The starting design is an 83-residue minibinder that lays its first strand alongside a strand of its target, the head-tail connector protein from Endozoicomonas, with its first helix resting against the same stretch. Nothing here was tested at the bench: the structures and all effects on binding are computed.

Target sequence: MTDLLDLTLVKQHIRSDRDDEDDYLKVLAGASIETFQDFTNRTLVDGDTLPEDLVDDEVPMNLTIQQGLLLLIGHWYENREMTTERPLTEIPTATHALWSPYKWYHLGDVEEKTHDASR

Starting design: QFYLNEEEVLRIARQLRDEYGMDTSKMSIGSQWTQRPAARYGGRLVYYAPVRSPDFPNAYVVLYFDEDGDIEAEFIESLEDLQ

Modelled complex:
Amino acid sequence: MTDLLDLTLVKQHIRSDRDDEDDYLKVLAGASIETFQDFTNRTLVDGDTLPEDLVDDEVPMNLTIQQGLLLLIGHWYENREMTTERPLTEIPTATHALWSPYKWYHLGDVEEKTHDASR
Amino acid sequence: QFYLNEEEVLRIARQLRDEYGMDTSKMSIGSQWTQRPAARYGGRLVYYAPVRSPDFPNAYVVLYFDEDGDIEAEFIESLEDLQ
């Protein structure tokens, strides 16, 4: 997971030169990647993965996806002292816009949500 | 180039199931659809998106207008088939 996102870049984004938060930032980076995967229904893989090596719902890292991850990490980092019960499930509007083109639909889930009972 | 909502994706999935006998319960379809000219359709613009399932890990669905002007979906196993 940390191989997908450079910790140095995370620190640049949040403007931190501290080394005593690295484990925390790795947790945030991992959480941001899981959030992307849940939102898009895809698995994020290394950006150097060749198209022929992609399987299932894999998507290679790119600059657009990365920017969304950094924005989300920054949001959580700036709000870490706020007493909110659901901050990790909320995606900033800019992150949502950056990630929406990568969203896939797993049809088993969609069909289960729609009822045939009426009409 | 454009994005289908969940209901529209589901309608395409049902068409693939009915026309090709596919098990859509394990299928995934992308939300972003790309347009390109395709020799297979006389050089006309078509729209396509990736489709993945255990039996077809790198396939696509293509939307095109038939001779009657109706929107049709076709399953293809490679983008080379649009050539």
């Amino acid at each position: 997971m940390t191989d997908l996102l450079d910790l140095t870049l995370v620190k640049q984004h949040i403007r931190s030169d501290r080394d005593d938060e690295d484990d925390y930032l790795k947790v945030l980076a991992g959480a941001s990647i899981e959030t992307f995967q849940d939102f898009t229904n895809r698995t994020l893989v290394d950006g150097d993965t060749l198209p022929e090596d992609l399987v299932d719902d894999e998507v290679p890292m790119n600059l657009t996806i990365q920017q969304g991850l950094l924005l989300l990490i920054g949001h959580w980092y700036e709000n870490r002292e706020m007493t909110t019960e659901r901050p990790l499930t909320e995606i900033p509007t800019a992150t949502h816009a950056l990630w929406s083109p990568y969203k896939w639909y797993h049809l088993g889930d969609v069909e289960e949500k729609t009822h045939d009972a009426s009409r | 180039q454009f994005y289908l909502n969940e209901e529209e994706v589901l309608r395409i999935a049902r068409q693939l199931r009915d026309e090709y006998g596919m098990d859509t319960s394990k299928m995934s379809i992308g939300s972003q659809w790309t347009q390109r000219p395709a020799a297979r359709y006389g050089g006309r613009l078509v729209y396509y998106a990736p489709v993945r399932s255990p039996d077809f890990p790198n396939a696509y669905v293509v939307l095109y207008f038939d001779e009657d002007g109706d929107i049709e979906a076709e399953f293809i196993e490679s983008l080379e088939d649009l050539q």

Binder M27, I29 and S31 make backbone hydrogen bonds with target L107, Y105 and K103, and binder R17 forms a salt bridge with target E111. Substitutions are always in the binder, and residues numbered above 83 are always the target's. Each step is compared with the working design, the best so far, and is discarded unless it improves on it.

Y3, in the opening loop, lies against P101, L4 grazes Y105, and helical E6 touches Y105 and V110. Loop residue R52 rests on W104 and hydrogen-bonds to the backbone of target D56. Does Y3V+L4I+E6Y+R52T do anything to binding?

Prediction: Yes, it weakens it. The variant cannot be placed reliably on the target, so contacts offer no explanation.

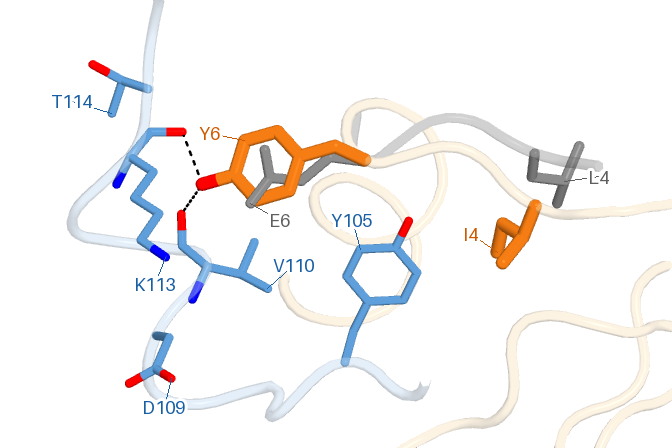
E6Y and L4I near target Y105 and V110, with old side chains gray, new ones orange and target residues blue. Throughout, dashed lines are the polar contacts of just the one model drawn; the discussion ignores those that don't recur across predictions.

I29 pairs its backbone with Y105 and lays its side chain on L107, while R52 meets W104 and target D56. Does I29K+R52E impair binding?

Prediction: Yes, binding is impaired, and the pose is uncertain. Lysine may be a poor neighbor for hydrophobic L107, and glutamate may repel the acidic stretch around target D56.

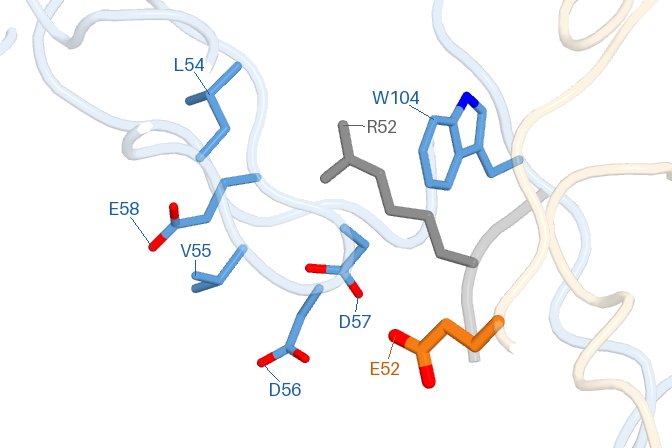
R52E laid onto the earlier pose, with target D56, D57, E58 and W104.

In the first helix, L10 contacts V110 and E111, and A13 contacts L107. In the loops, L4 grazes Y105 and Q32 meets P101. How does L4I+L10M+A13I+Q32S change affinity?

Prediction: It probably lowers it. No dependable pose emerges. Branched isoleucine may fit poorly where alanine sat, though any of the four could be responsible.

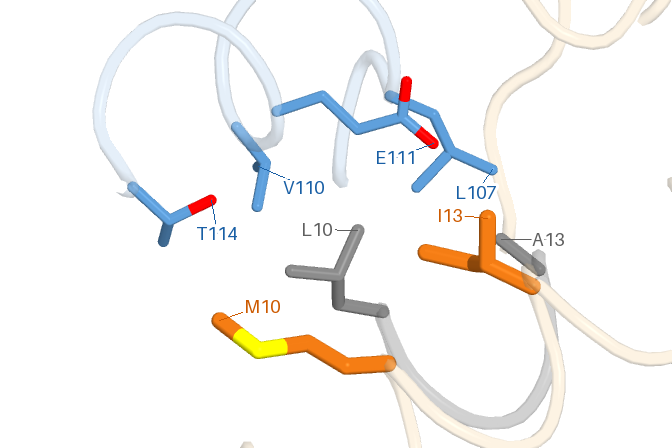
L10M and A13I laid onto the earlier pose, with target L107, V110 and E111.

Y3 leans on P101, and strand residue S28 touches W104 and hydrogen-bonds to H106. Does Y3E+S28A help or harm binding?

Prediction: It helps, and both substitutions enter the working design. E3 lies at the fringe of H96 and Y105, and A28 sits against W104 and H106, whose rings may suit a methyl group. The pose also shifts: L4 gains Y105, V9 gains L107 and R14 gains V110, while E6 leaves Y105 and V110, and L10 leaves V110.

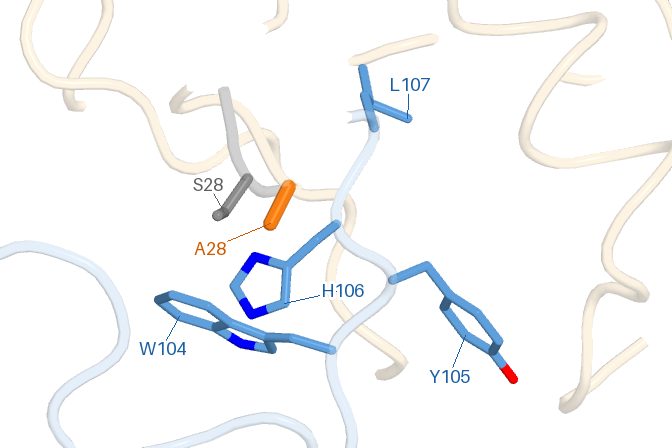
S28A with target W104 and H106.

S31, just past the strand, touches P101 and hydrogen-bonds to the K103 backbone through both backbone and side chain. R52 now just rests on W104. Would you expect S31A+R52I to loosen the binder's hold?

Prediction: No, it tightens it, and both are carried forward. A31 keeps the backbone bond and nestles against K103, while I52 stays on W104. Replacing polar groups with nonpolar ones may make this patch cheaper to bury.

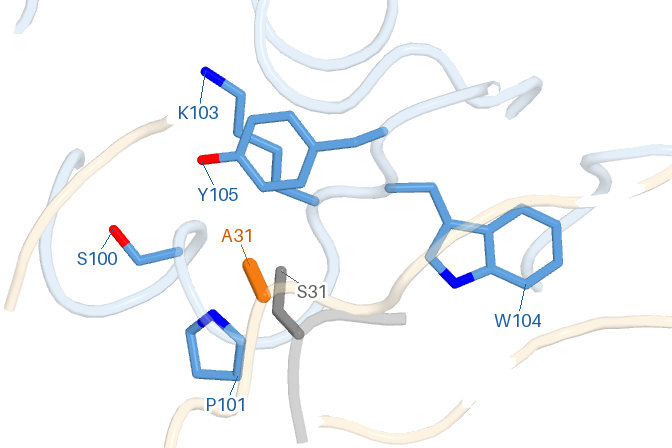
S31A with target P101, K103 and Y105.

L4 lies on Y105 and bonds to it through its backbone. Loop residue T24 touches L107 and hydrogen-bonds to the G108 backbone. Would L4E+T24D be a gain or a loss for binding?

Prediction: A large loss, with no trustworthy pose. Both substitutions put negative charge beside largely nonpolar side chains, which is plausibly costly.

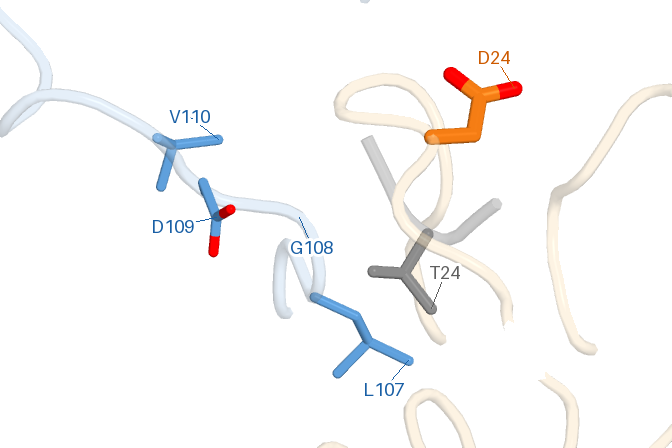
T24D with target L107, G108 and D109.

Helical I12 only brushes L107, and loop residue S25 brushes G108 and D109. Does I12V+S25L make any difference to binding?

Prediction: Yes, it weakens it greatly, and the binder finds no settled placement. Such faint contacts do not explain the drop.

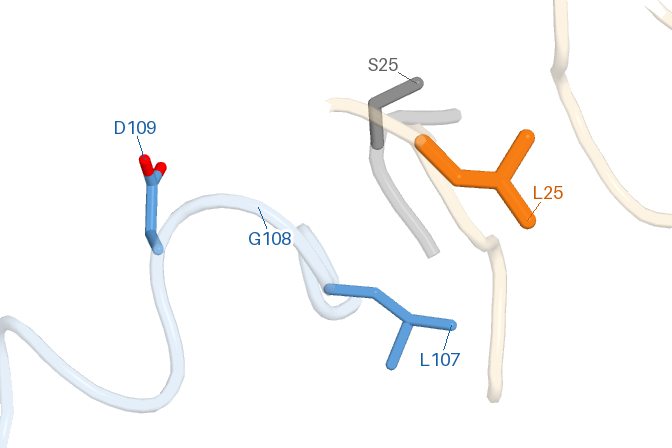
S25L with target G108 and D109.

In the working design, E3 hydrogen-bonds to H96, and L4 holds Y105 by backbone and side chain. Does E3D+L4T impair binding?

Prediction: Yes, severely. D3 makes no lasting contact, and T4 still touches Y105 but loses the backbone bond. Aspartate keeps the charge yet may be too short to reach H96.

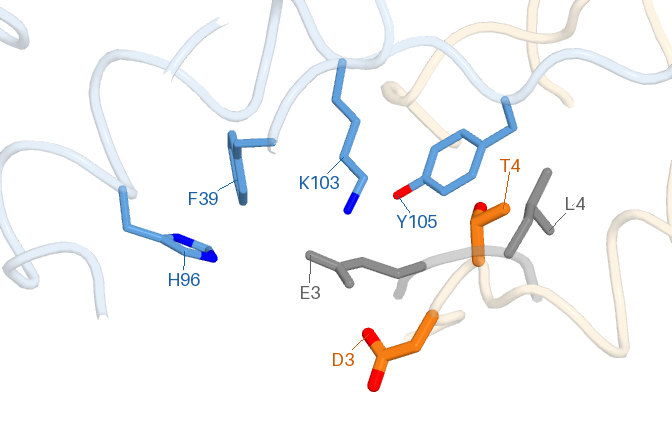
L4T and E3D with target H96 and Y105.

T24 touches L107 and bonds to G108 through backbone and hydroxyl. Loop residue M27 meets L107 with backbone and side chain. How does T24V+M27L change affinity?

Prediction: It probably lowers it. L27 keeps methionine's contacts, while V24 keeps the backbone bond but trades L107 for E111. E6 gains a salt bridge to K113 and I29 leans onto Y105, but V9 and I29 leave L107, and R17 leaves V110. The missing hydroxyl and the thinner cover on L107 may both matter.

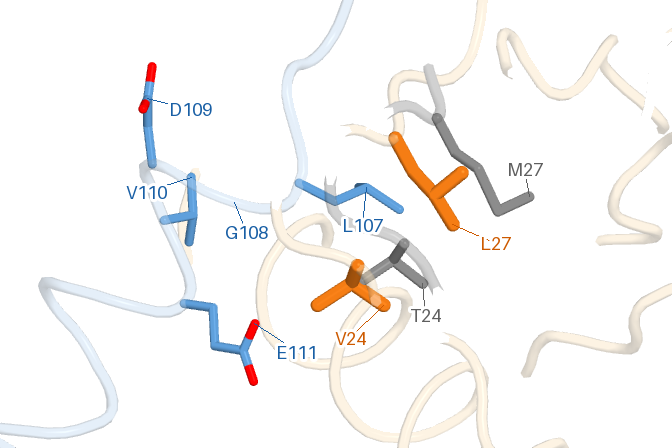
T24V and M27L with target L107, G108 and E111.

Helical L16 skims L107, and A31 sits against K103, backbone bonded to backbone. Does L16V+A31L help or harm binding?

Prediction: It harms it badly, leaving no credible pose. Leucine may be too large for a spot where the backbones run so close.

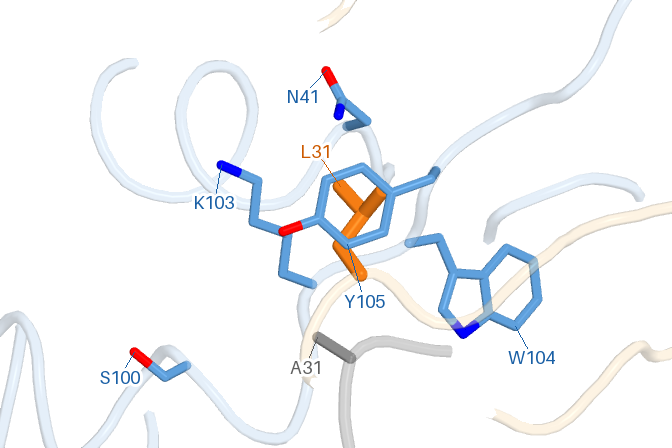
A31L laid onto the earlier pose, with target K103, W104 and Y105.

Helical R14 grazes V110, A28 touches W104 and H106, A31 pairs with K103, and I52 rests on W104. Would you expect R14Y+A28T+A31I+I52F to loosen the hold?

Prediction: Yes, considerably. T28 adds a hydrogen bond to H106, F52 stays on W104, and Y14 brushes T114 and R119. But I31 gives up K103 and its backbone bond for Y105, while V9 loses L107 and Q32 loses P101. Bulk at 31 is again a suspect.

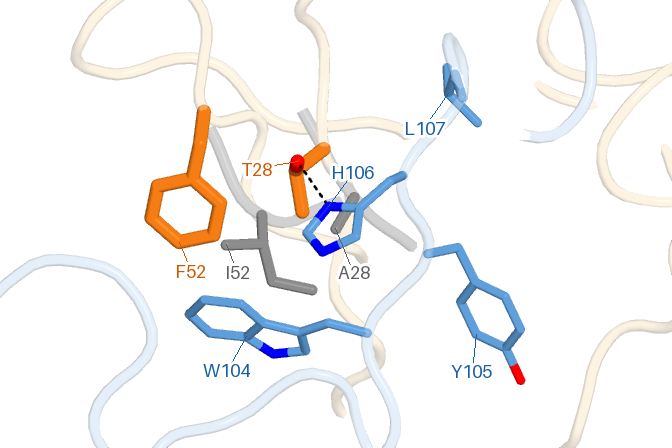
A28T and I52F with target W104 and H106.

E3 bonds to H96, helical V9 touches Y105 and L107, A13 touches L107, and T24 holds L107 and G108. Would E3S+V9I+A13G+T24R be a gain or a loss for binding?

Prediction: A large loss. S3 loses H96, I9 keeps only Y105, G13 scarcely reaches L107, and R24 lacks the side-chain bond to G108. R17 also leaves V110, and A31 no longer presses on K103. Several small losses probably add up, and glycine may destabilize the helix.

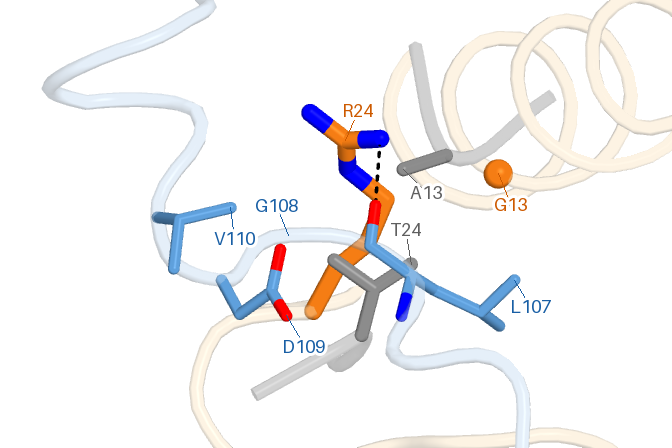
T24R and A13G with target L107 and G108.

V9 touches Y105 and L107, strand residue G30 skims K103 through Y105, and Q32 meets P101. L63, on the fourth strand, has no regular target contact. Does V9A+G30P+Q32V+L63I do anything to binding?

Prediction: Yes, it strengthens it, and all four join the working design. A9 keeps only Y105, V32 covers S100 and P101, P30 stays peripheral and I63 remains out of contact. E6 gains a backbone bond to Y105, and both it and A31 settle against that residue, though R17 leaves V110. The smaller alanine may let the helix close in, but no substitution is tested alone.

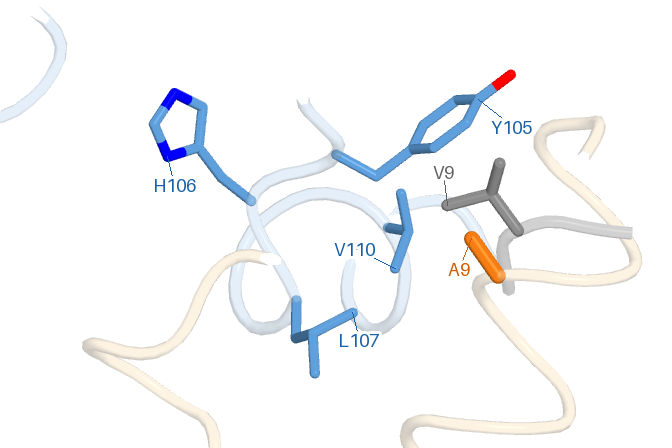
V9A with target Y105, L107 and V110.

E3 bonds to H96, while E6 now bonds to Y105 through its backbone and touches Y105 and V110. Does E3K+E6K impair binding?

Prediction: Yes, heavily. K3 merely grazes S100, and K6 stays on Y105 without the hydrogen bond or V110. Positive charge probably suits this region poorly, with target H96 and K113 nearby.

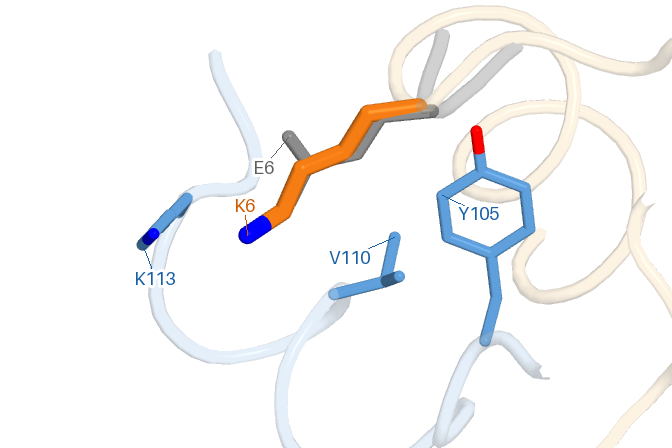
E6K with target Y105, V110 and K113.

E3 holds H96, R14 brushes T114, L16 brushes L107, and V32 covers S100 and P101. How does E3I+R14H+L16F+V32M change affinity?

Prediction: It probably lowers it sharply. I3 and F16 make no stable contact, H14 just reaches E111, M32 keeps only P101, and A28 slips off W104. Isoleucine's side chain cannot hydrogen-bond to H96, which may be part of the cost.

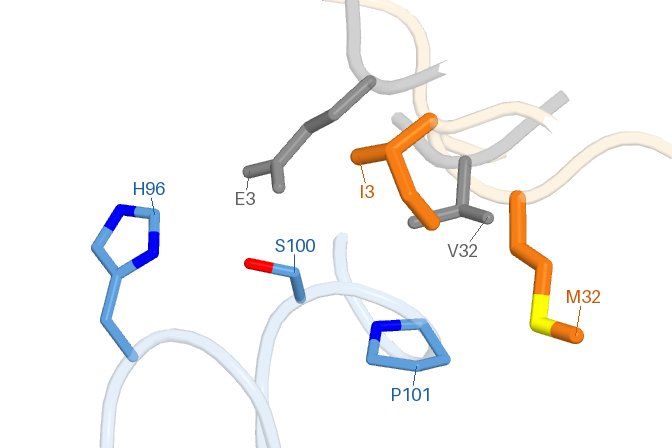
V32M and E3I with target H96, S100 and P101.

E3 bonds to H96, L16 skims L107, A28 touches W104 and H106, and A31 pairs with K103 beside Y105. Does E3N+L16N+A28G+A31L help or harm binding?

Prediction: It does great harm, and the pose is unresolved. Glycine removes the methyl group facing the rings, and leucine may again crowd position 31.

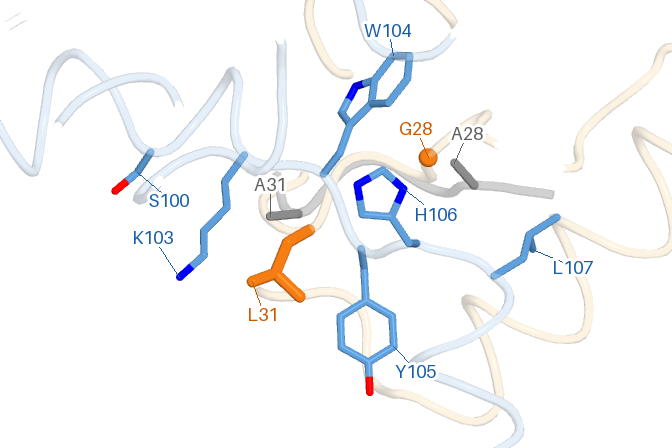
A31L and A28G with target K103, W104, Y105 and H106.

R14 lightly touches T114, and S25 lightly touches G108. Would you expect R14Y+S25T to loosen the hold?

Prediction: Yes, markedly. Y14 settles on H115 and T25 on G108, but L4 no longer lies on Y105, E6 loses its bond to Y105, and T24 leaves L107. The new outer contacts seem to come at the expense of central ones.

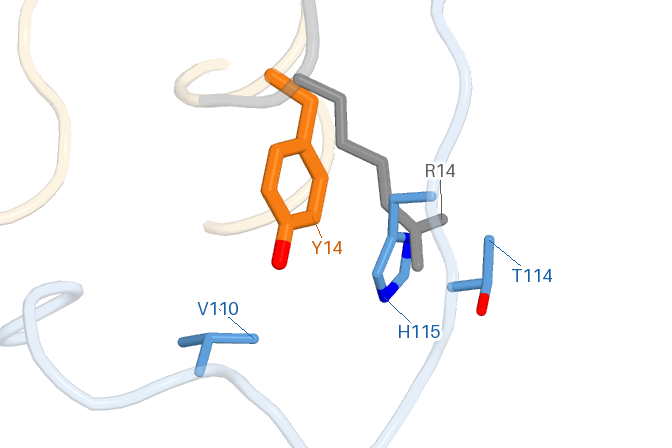
R14Y with target T114 and H115.

E3 bonds to H96, and A13 sits against L107 and E111. Would E3S+A13Y be a gain or a loss for binding?

Prediction: A loss. S3 again fails to engage the target, Y13 keeps only L107, and V32 leaves P101. Serine is probably too short, and tyrosine's extra size brings no new partner.

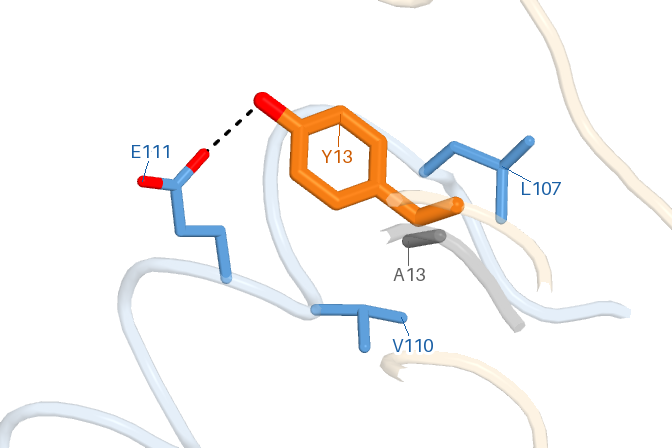
A13Y with target L107 and E111.

Loop residue N5 grazes Y105. T24 touches L107, pairs with G108 and now hydrogen-bonds to E111. V32 covers S100 and P101, and I52 rests on W104. Does N5T+T24L+V32R+I52R do anything to binding?

Prediction: Yes, it weakens it. T5 and R52 keep their positions' contacts, and E3 gains a bond to S100. However, L24 loses the E111 bond, R32 only skims S100 and P101, and M27's side chain leaves L107. The loss of threonine's hydroxyl is again a plausible contributor.

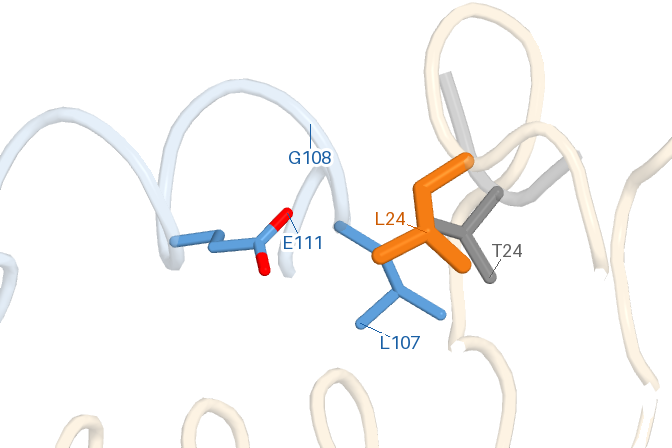
T24L with target L107, G108 and E111.

The best design overall is the working design, which carries Y3E+V9A+S28A+G30P+S31A+Q32V+R52I+L63I. It is predicted to bind far better than the start, with a confidently modelled interface.

Final design: QFELNEEEALRIARQLRDEYGMDTSKMAIPAVWTQRPAARYGGRLVYYAPVISPDFPNAYVVIYFDEDGDIEAEFIESLEDLQ

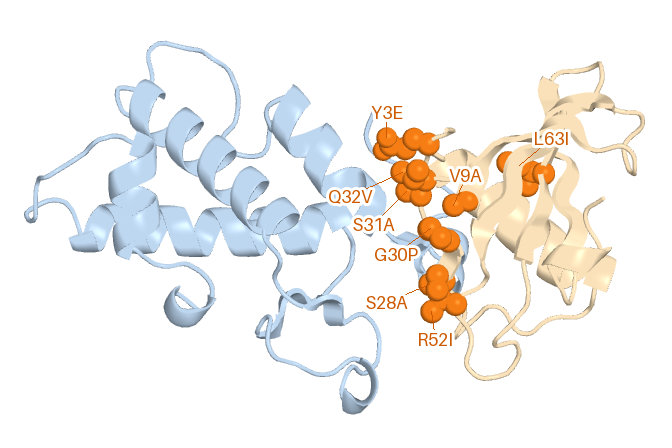
The final complex, with the target pale blue, the binder pale orange and side chains that differ from the start as orange spheres.

For this target, the predictions favor backbone pairing from binder positions 31, 29, 27 and 24 to target K103, Y105, L107 and G108, with nonpolar side chains around it. That means alanine at 9, 13, 28 and 31, L4 on Y105, L10 on V110, M27 and I29 on L107, V32 on P101 and I52 on W104. The favored polar groups are a glutamate at 3 that reaches H96, a glutamate at 6 beside Y105, and T24 and R17 bonding to E111.

The predictions disfavor bulk at 13 or 31, glycine at 13 or 28, lysine at 3, 6 or 29, replacing T24, and adding outer contacts that cost those with Y105 and L107. Because every step combines substitutions, each single-position preference remains an inference.